Mutating a nanobody against a Fictibacillus DUF4176 protein

The target is a DUF4176 domain-containing protein from Fictibacillus.

Target sequence: MTEKFPLPIGTVVTLEGSDRPVMIYGRMPIAGDEVLFDYIGCSYPTGHSNSNNNIYFQHCKIQSILHKGYISEEEEDLSIKLEVERERLREDEETSEEGV

Starting nanobody, numbered sequentially along the chain: QVQLVESGGGVVQTGDSLMLSCTVSGHSFSTYAMGWFRQTPRKQREFVAAIQGTSGFTIYGNSVKGRFTVSRDNAKNMVYLRMNSLKPEDTAVYFCAVGKGSIIVVDGPGFVAYWGQGTQVTVSS

Predicted structure:
């Protein structure tokens, strides 16, 4: 997939290993006080009917984009911040792994 | 006490089908994600398949998609793996897993709360 992180919320994708689509409704979700995943989504068209159907995945697992979400000026601004924060977290992991 | 017990493993021929079962006791996990991993002696556990508790969303590892089907029976507190078109490369110990909740983590054991003891599947040429 050639689109770069992040995709806007409301985007519907297919994931490697599943034919059922997933709608992205969050990016860089906090799970257990950490950010471990690029996205949180729900099964499409079922949607987020309750807290029991969350699907967490990384950007690299997206196979195709079926529909791209709405992009406002605020979304463009937030996308830049998310990209910067994602890169920062990857640098922190690299430093912590080295024990310095 | 939570226990996961796999059954249905064995020795089969290339091209055969086999069904694994996992019985979960001690608690009801009807809303929890459940799945299967496999391991050969020199490798890390490989993700095979997972199924979400309420939505029924399923996800498979690339090497098994189209051949394997994961399913569950919440009334019996069981999860299954039907393996079709088996290959020698599928030879491994297969582990049942129950997640820490309803969460599906694509391609990872990151939120596995309970593991089974494993059942051997051996596929001969």
């Amino acid at each position: 997939m050639t689109e770069k992180f992040p995709l806007p919320i409301g985007t519907v994708v297919t994931l490697e290993g599943s034919d059922r689509p997933v709608m992205i409704y969050g990016r860089m979700p906090i799970a257990g006080d950490e950010v471990l995943f690029d996205y949180i989504g729900c099964s499409y068209p079922t949607g987020h009917s309750n807290s029991n159907n969350n699907i967490y995945f990384q950007h690299c697992k997206i196979q195709s984009i079926l529909h791209k979400g709405y992009i406002s000026e605020e979304e463009e601004d937030l996308s830049i911040k998310l990209e910067v924060e994602r890169e920062r977290l990857r640098e922190d992991e690299e430093t912590s792994e080295e024990g310095v | 006490q939570v226990q996961l017990v796999e059954s249905g493993g064995g020795v089969v021929q290339t091209g055969d089908s086999l069904m694994l079962s996992c019985t979960v006791s001690g608690h009801s996990f009807s809303t929890y994600a459940m799945g299967w991993f496999r391991q050969t002696p020199r490798k890390q556990r490989e993700f095979v398949a997972a199924i979400q508790g309420t939505s029924g969303f399923t996800i498979y590892g690339n090497s098994v998609k189209g051949r394997f089907t994961v399913s569950r029976d919440n009334a019996k507190n069981m999860v299954y793996l039907r393996m079709n078109s088996l290959k020698p490369e599928d030879t491994a110990v297969y582990f049942c897993a129950v997640g820490k909740g309803s969460i599906i983590v694509v391609d990872g054991p990151g939120f596995v709360a309970y593991w089974g003891q494993g059942t051997q599947v051996t596929v001969s040429s």

Every gain, loss and neutral effect described here, like every structure, is a computational estimate rather than a measurement.

1. What do S28T, T31K, S102G and V106F do together? On the binder, S28 has no steady contact, T31 grazes target N52, and S102 hydrogen-bonds to target S51 and rests against N52. V106 pairs backbones with target Y56 and meets F57 and K61. Computed binding is about unchanged, so the start remains the working design. K31 now leans on target N52 and T54 bonds to target N53, perhaps offsetting looser contacts at G102 and F106.

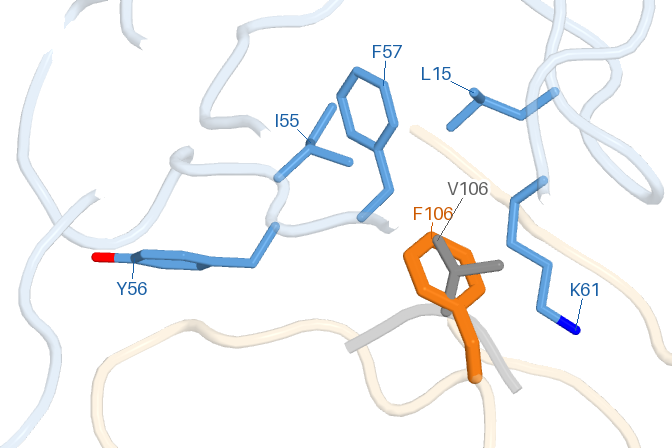
V106F near target L15, Y56, F57 and K61, with the old side chain gray, the new one orange and target residues blue. Each close-up shows one of several predicted models, with close polar atoms joined by dashes; the text follows the consensus of the predictions, so the two can differ.

2. Does S55T matter in the CDR2 loop, where the serine's backbone hydrogen-bonds to target R20? The design scores level with the start and is set aside. Threonine keeps that bond and adds contact with target N53, so its extra methyl seems tolerated without contributing much.

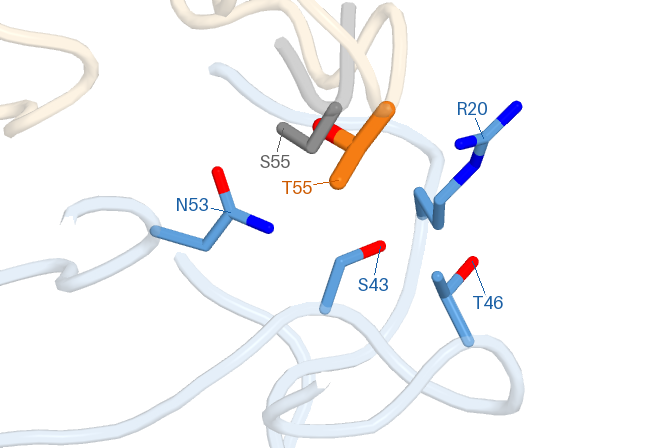
S55T beside target R20, S43, T46 and N53.

3. What about the same swap in CDR3, S102T, where serine touches target S51 and N52? Again computed binding holds steady, and the mutation is not kept. Threonine only brushes those residues, and binder I104 loses its backbone bond to target Y56, suggesting that this exact loop arrangement is dispensable.

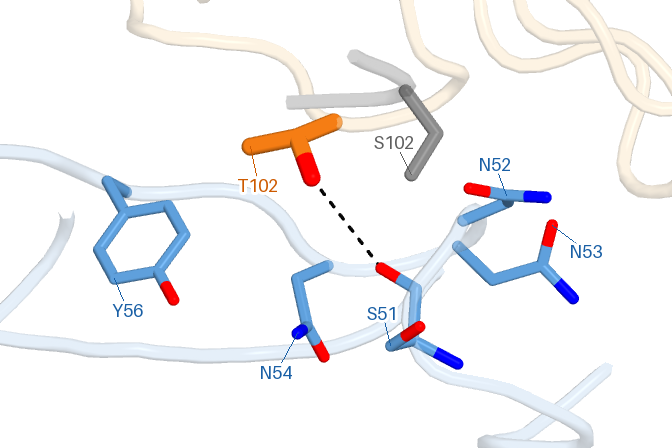
S102T near target S51, N52, N54 and Y56.

4. How does I103V, which shortens a CDR3 side chain lying against target Y56, affect the complex? It is predicted to destabilize it. The model finds no reliable placement for the binder, so isoleucine's extra carbon may support either that packing or the loop's shape.

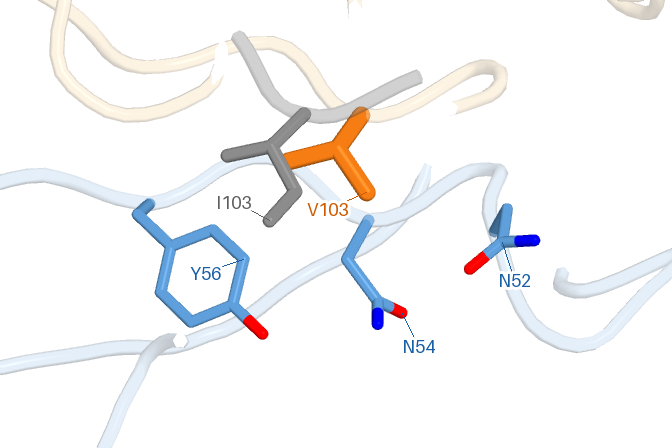
I103V beside target N52, N54 and Y56.

5. What if I103V comes with T31I, F57S and T58V? T31 grazes target N52, binder F57 sits among target S18, R20, V22 and I55, and T58's backbone bonds to target S18. This design scores below the start, with no dependable pose. I103V is unfavorable alone, so the cost of the others is unclear.

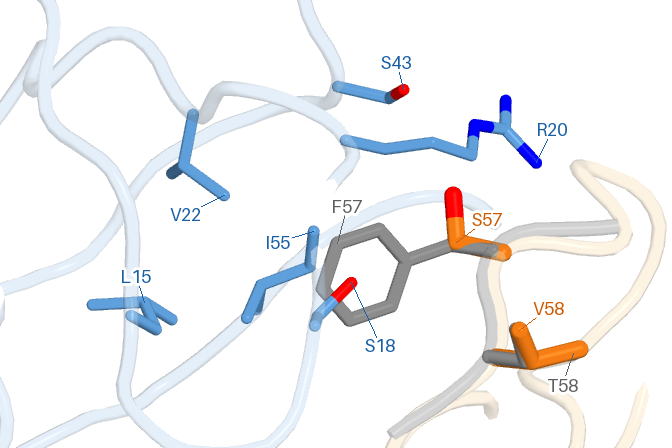
F57S and T58V laid onto the earlier pose, with target S18, R20, V22 and I55.

6. How do F57T and S102Q fare, replacing the ring against target V22 and I55 and the serine bonded to target S51? Computed binding goes down sharply, and the binder's position becomes uncertain. Threonine probably cannot cover the nonpolar surface that phenylalanine does, though the glutamine may also contribute.

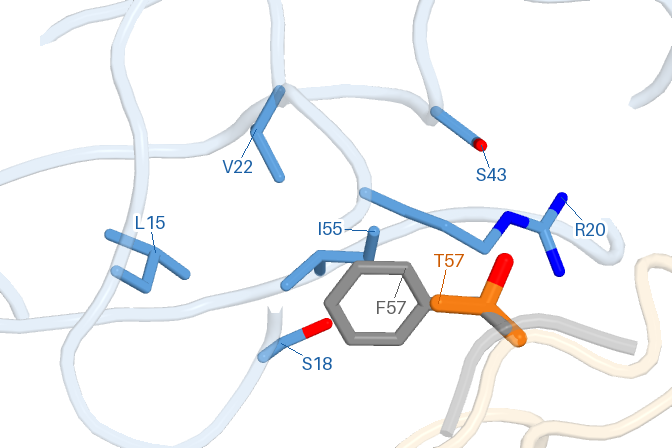
F57T laid onto the earlier pose, with target S18, R20, V22 and I55.

7. What happens with G53P and S102G? G53 in CDR2 has no steady contact, while S102 touches target S51 and N52. Computed binding goes up, and this becomes the working design. P53 rests against target N52, T54 gains a hydrogen bond to target N53, and G102 makes no lasting contact. Proline may stiffen CDR2 while glycine lets CDR3 rearrange, but neither is tested alone.

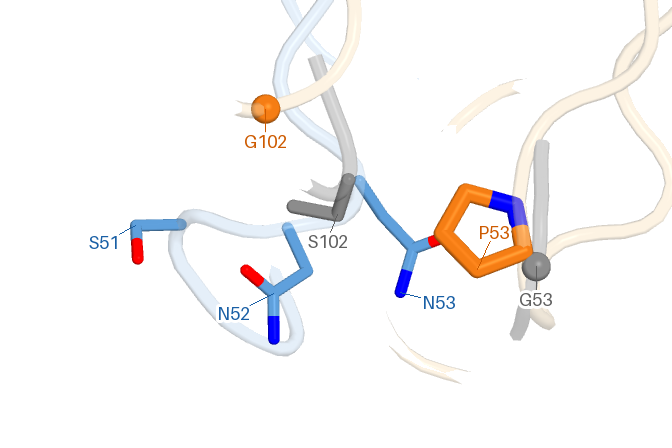
G53P and S102G near target S51, N52 and N53.

8. What does G56W do to a CDR2 position that now only skims target R20? It is predicted to stabilize the complex and is carried forward. W56 hydrogen-bonds to target R20 through its backbone and lies against R20 and T46. Its broad ring suits arginine's long side chain, which plausibly outweighs the contacts lost by binder Q52 and T54.

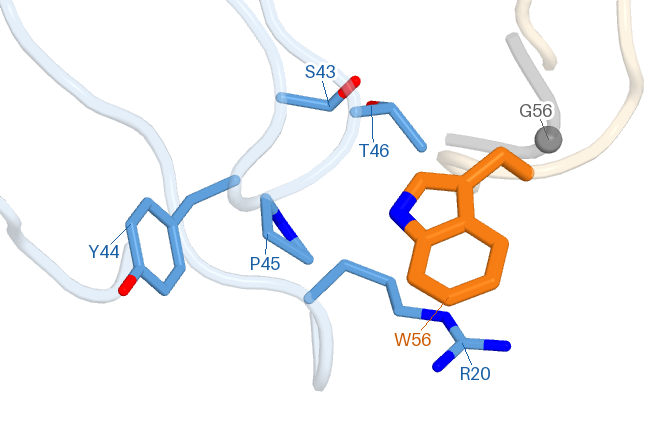
G56W beside target R20, Y44, P45 and T46.

9. Does K100T matter, given that this CDR3 lysine has no steady target contact? The design scores far below the working design. Threonine makes no steady contact either, so direct contacts do not explain the drop. Binder I104 regains a backbone bond to target N54 and V105 returns to target F37, hinting that K100 influences how the loop lines up.

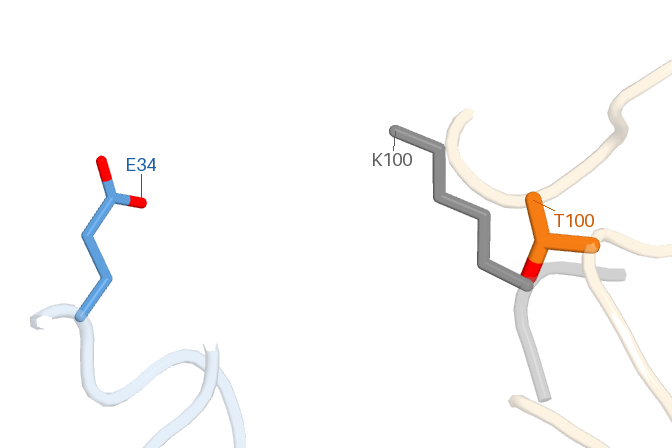
K100T with target E34.

10. What comes of T31K, W56L, V105N and F111L? In the working design, T31's backbone bonds to target N52, W56 covers target R20 and T46, and F111 touches target F37. V105 has taken over V106's original place at target Y56, F57 and K61. By the model, the result is much less likely to bind and has no settled pose. Losing the tryptophan ring and making a packed valine polar are both plausible causes.

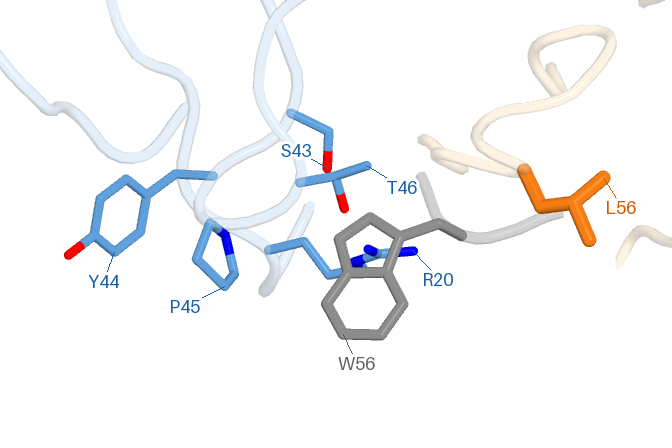
W56L beside target R20, Y44, P45 and T46.

11. How does the interface respond to I59R, G101R, G102H and I104Y? I59 rests on target L15, G17 and S18, both glycines skim target S51 and N52, and I104 meets target F37. Computed binding falls steeply, leaving no trustworthy structure. All four replacements are larger, so crowding is a reasonable guess.

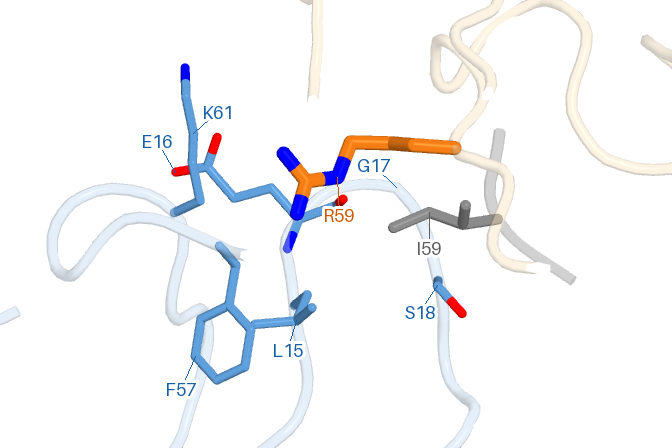
I59R near target L15, E16, G17 and S18.

12. What about I59D, I103L, V106Y and D107K? I59 lies along target L15, G17 and S18, and I103 now pairs backbones with target N54 and Y56. V106 has no steady partner, and D107 forms a salt bridge with target K61. The set is predicted to destabilize the complex greatly, and no clear pose emerges. Placing lysine opposite lysine may cause repulsion, although that mutation is not isolated.

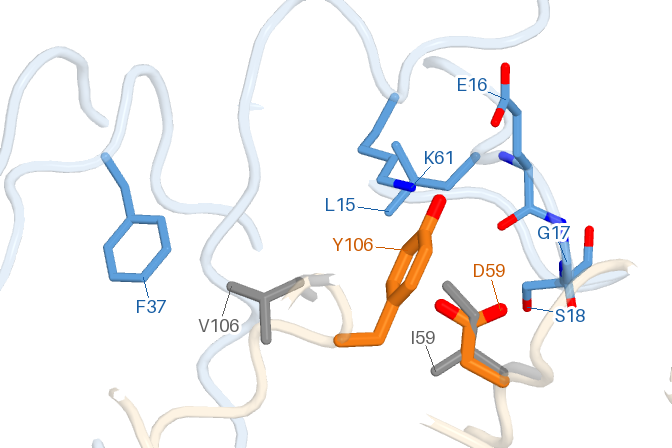
I59D and V106Y laid onto the earlier pose, with target L15, S18, F37 and K61.

13. Where do T31D, W56G, V105I and F111L lead? The old residues contact target N52, R20, Y56 and F37, respectively. Computed binding goes down. D31 and G56 keep their backbone bonds, but the ring's packing on target R20 and T46 disappears, while I105 and L111 make only glancing contact. Since adding W56 helps on its own, removing it probably explains part of the loss.

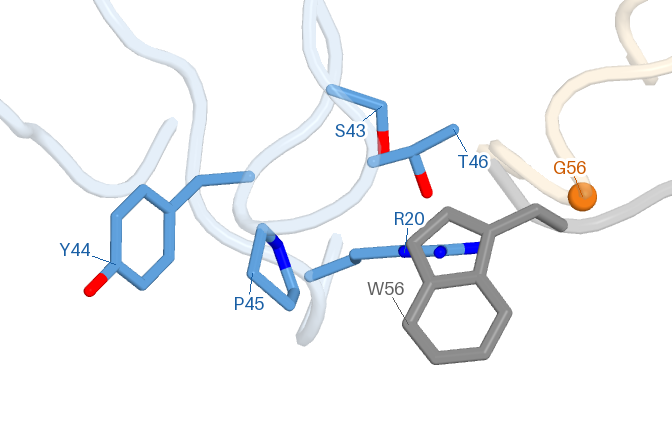
W56G beside target R20, Y44, P45 and T46.

14. What is the effect of T31V and V106E, when T31's backbone bonds to target N52 and V106 has no steady contact? The model rates this design far less likely to bind and cannot place it reliably. The old contacts offer little explanation, though a new negative charge beside binder D107 might disturb CDR3.

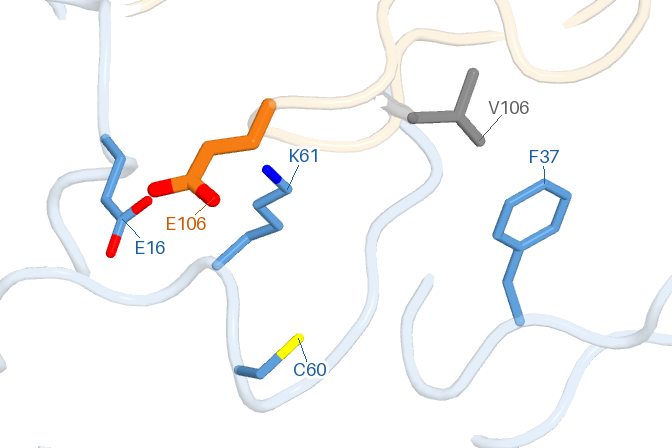
V106E laid onto the earlier pose, with target E16, F37, C60 and K61.

15. How do T54D, T58D, G101K and F111L play out? T54 has no steady contact, T58's backbone bonds to target S18, G101 grazes target S51 and N52, and F111 touches target F37. The design scores above the working design and replaces it. D54 packs against target N53 and bonds to it through the backbone, D58 keeps its bond and adds a salt bridge to target R20, and K101 leans on target N52. L111 lets go of target F37. Pairing aspartate with arginine is an appealing explanation, but the credit belongs to the set.

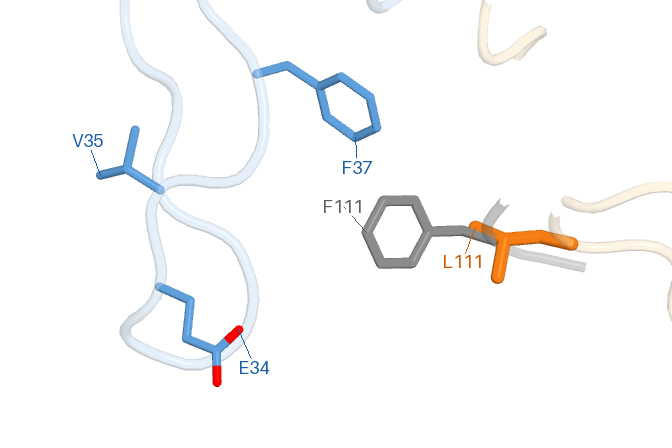
F111L near target E34, V35 and F37.

16. What follows from D54V and F57H, with D54 against target N53 and binder F57 among target S18, R20, V22 and I55? Computed binding drops a long way, and the pose is unresolved. Histidine is smaller and more polar than phenylalanine, so it may suit that patch poorly, though D54V could matter too.

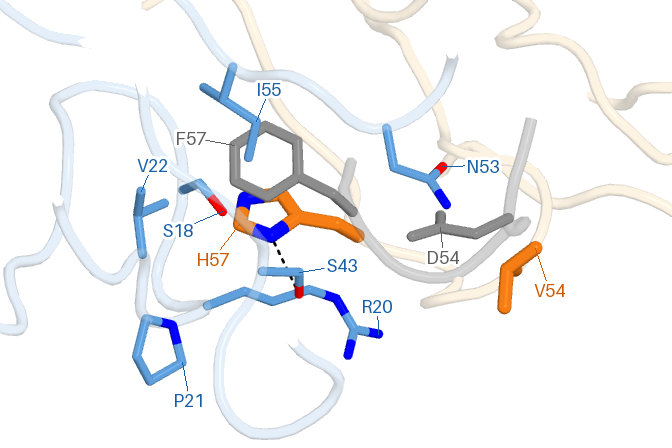
F57H and D54V near target R20, V22, N53 and I55.

17. How does P53L alone compare, given that proline nestles against target N52 and N53? It scores far below the working design. Leucine makes no steady contact, D54 loses its hold on target N53, and W56 stops packing against target R20. These wider losses suggest that proline's constrained backbone positions its CDR2 neighbors.

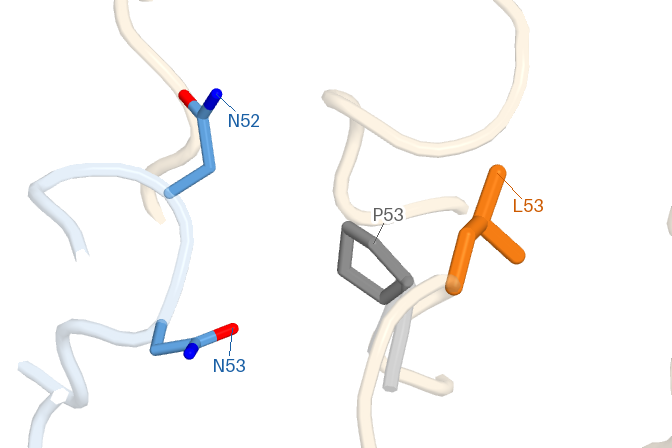
P53L beside target N52 and N53.

18. What do D54H, D58N, G102S and V105M change? The aspartates engage target N53 and R20, while G102 and V105 pair backbones with target N52 and Y56. The design is much less likely to bind, by the model, and lacks a convincing pose. Asparagine cannot form the salt bridge, and larger CDR3 side chains might strain the backbone pairing.

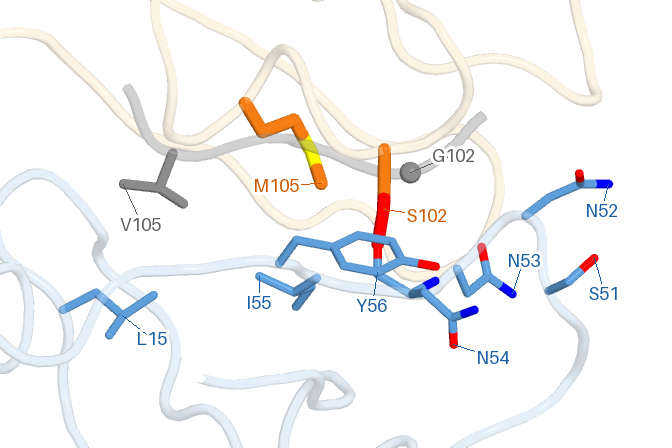
G102S and V105M near target L15, N52, N54 and Y56.

19. What results from D58T, V105L, G108N and P109E? D58 bridges to target R20, V105 sits at target Y56, F57 and K61, and G108 and P109 have no steady contacts. The mutations are predicted to destabilize the complex severely, leaving its geometry uncertain. The lost charge, the bulkier leucine or a reshaped loop could each be responsible.

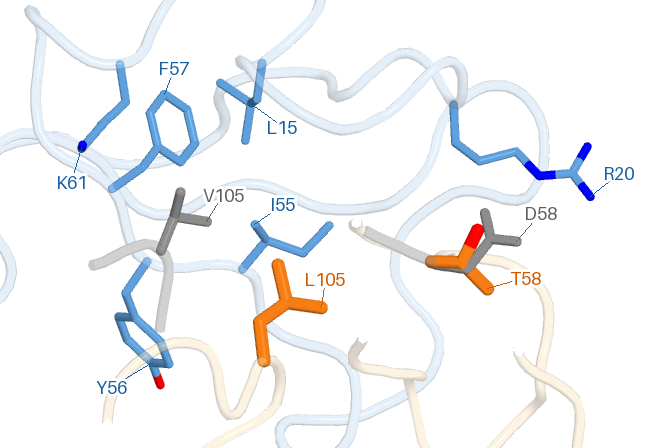
V105L and D58T laid onto the earlier pose, with target R20, Y56, F57 and K61.

The best overall is design 15, which carries G53P, T54D, G56W, T58D, G101K, S102G and F111L. Its computed binding is far above that of the start.

Final sequence: QVQLVESGGGVVQTGDSLMLSCTVSGHSFSTYAMGWFRQTPRKQREFVAAIQPDSWFDIYGNSVKGRFTVSRDNAKNMVYLRMNSLKPEDTAVYFCAVGKKGIIVVDGPGLVAYWGQGTQVTVSS

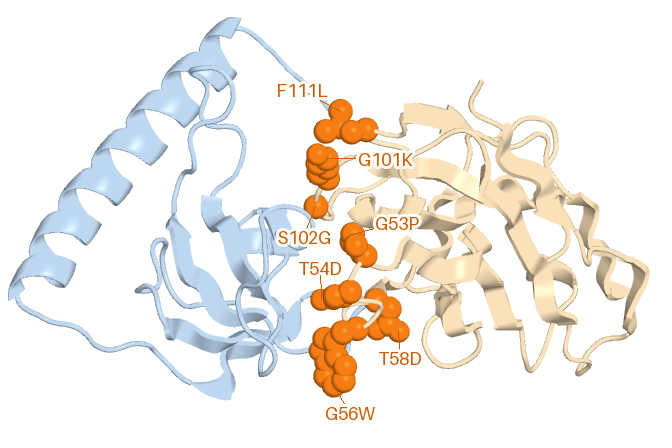
The final complex, with the target pale blue, the binder pale orange and side chains that differ from the start as orange spheres.

The predictions favor a binder that holds this target with both CDR2 and CDR3. In CDR2, single mutations give the clearest support to proline at 53, against target N52 and N53, and tryptophan at 56, over target R20 and T46. Phenylalanine at 57 and aspartates at 54 and 58 also appear favorable, though that evidence comes from combined mutations. Binder I59, Y60 and K65 extend the interface along target G17 to D19.

In CDR3, the favored arrangement pairs the backbones of G102, I103 and V105 with target N52, N54 and Y56. It keeps glycine at 102, branched nonpolar side chains at 103 to 105, and an acid at 107 facing target K61.

The predictions argue against shortening I103, swapping P53 for leucine, or changing K100 to threonine, even though that lysine has no steady target contact. More tentatively, they disfavor smaller polar residues at 57, replacements for V105, added bulk at 102 and a positive charge at 107.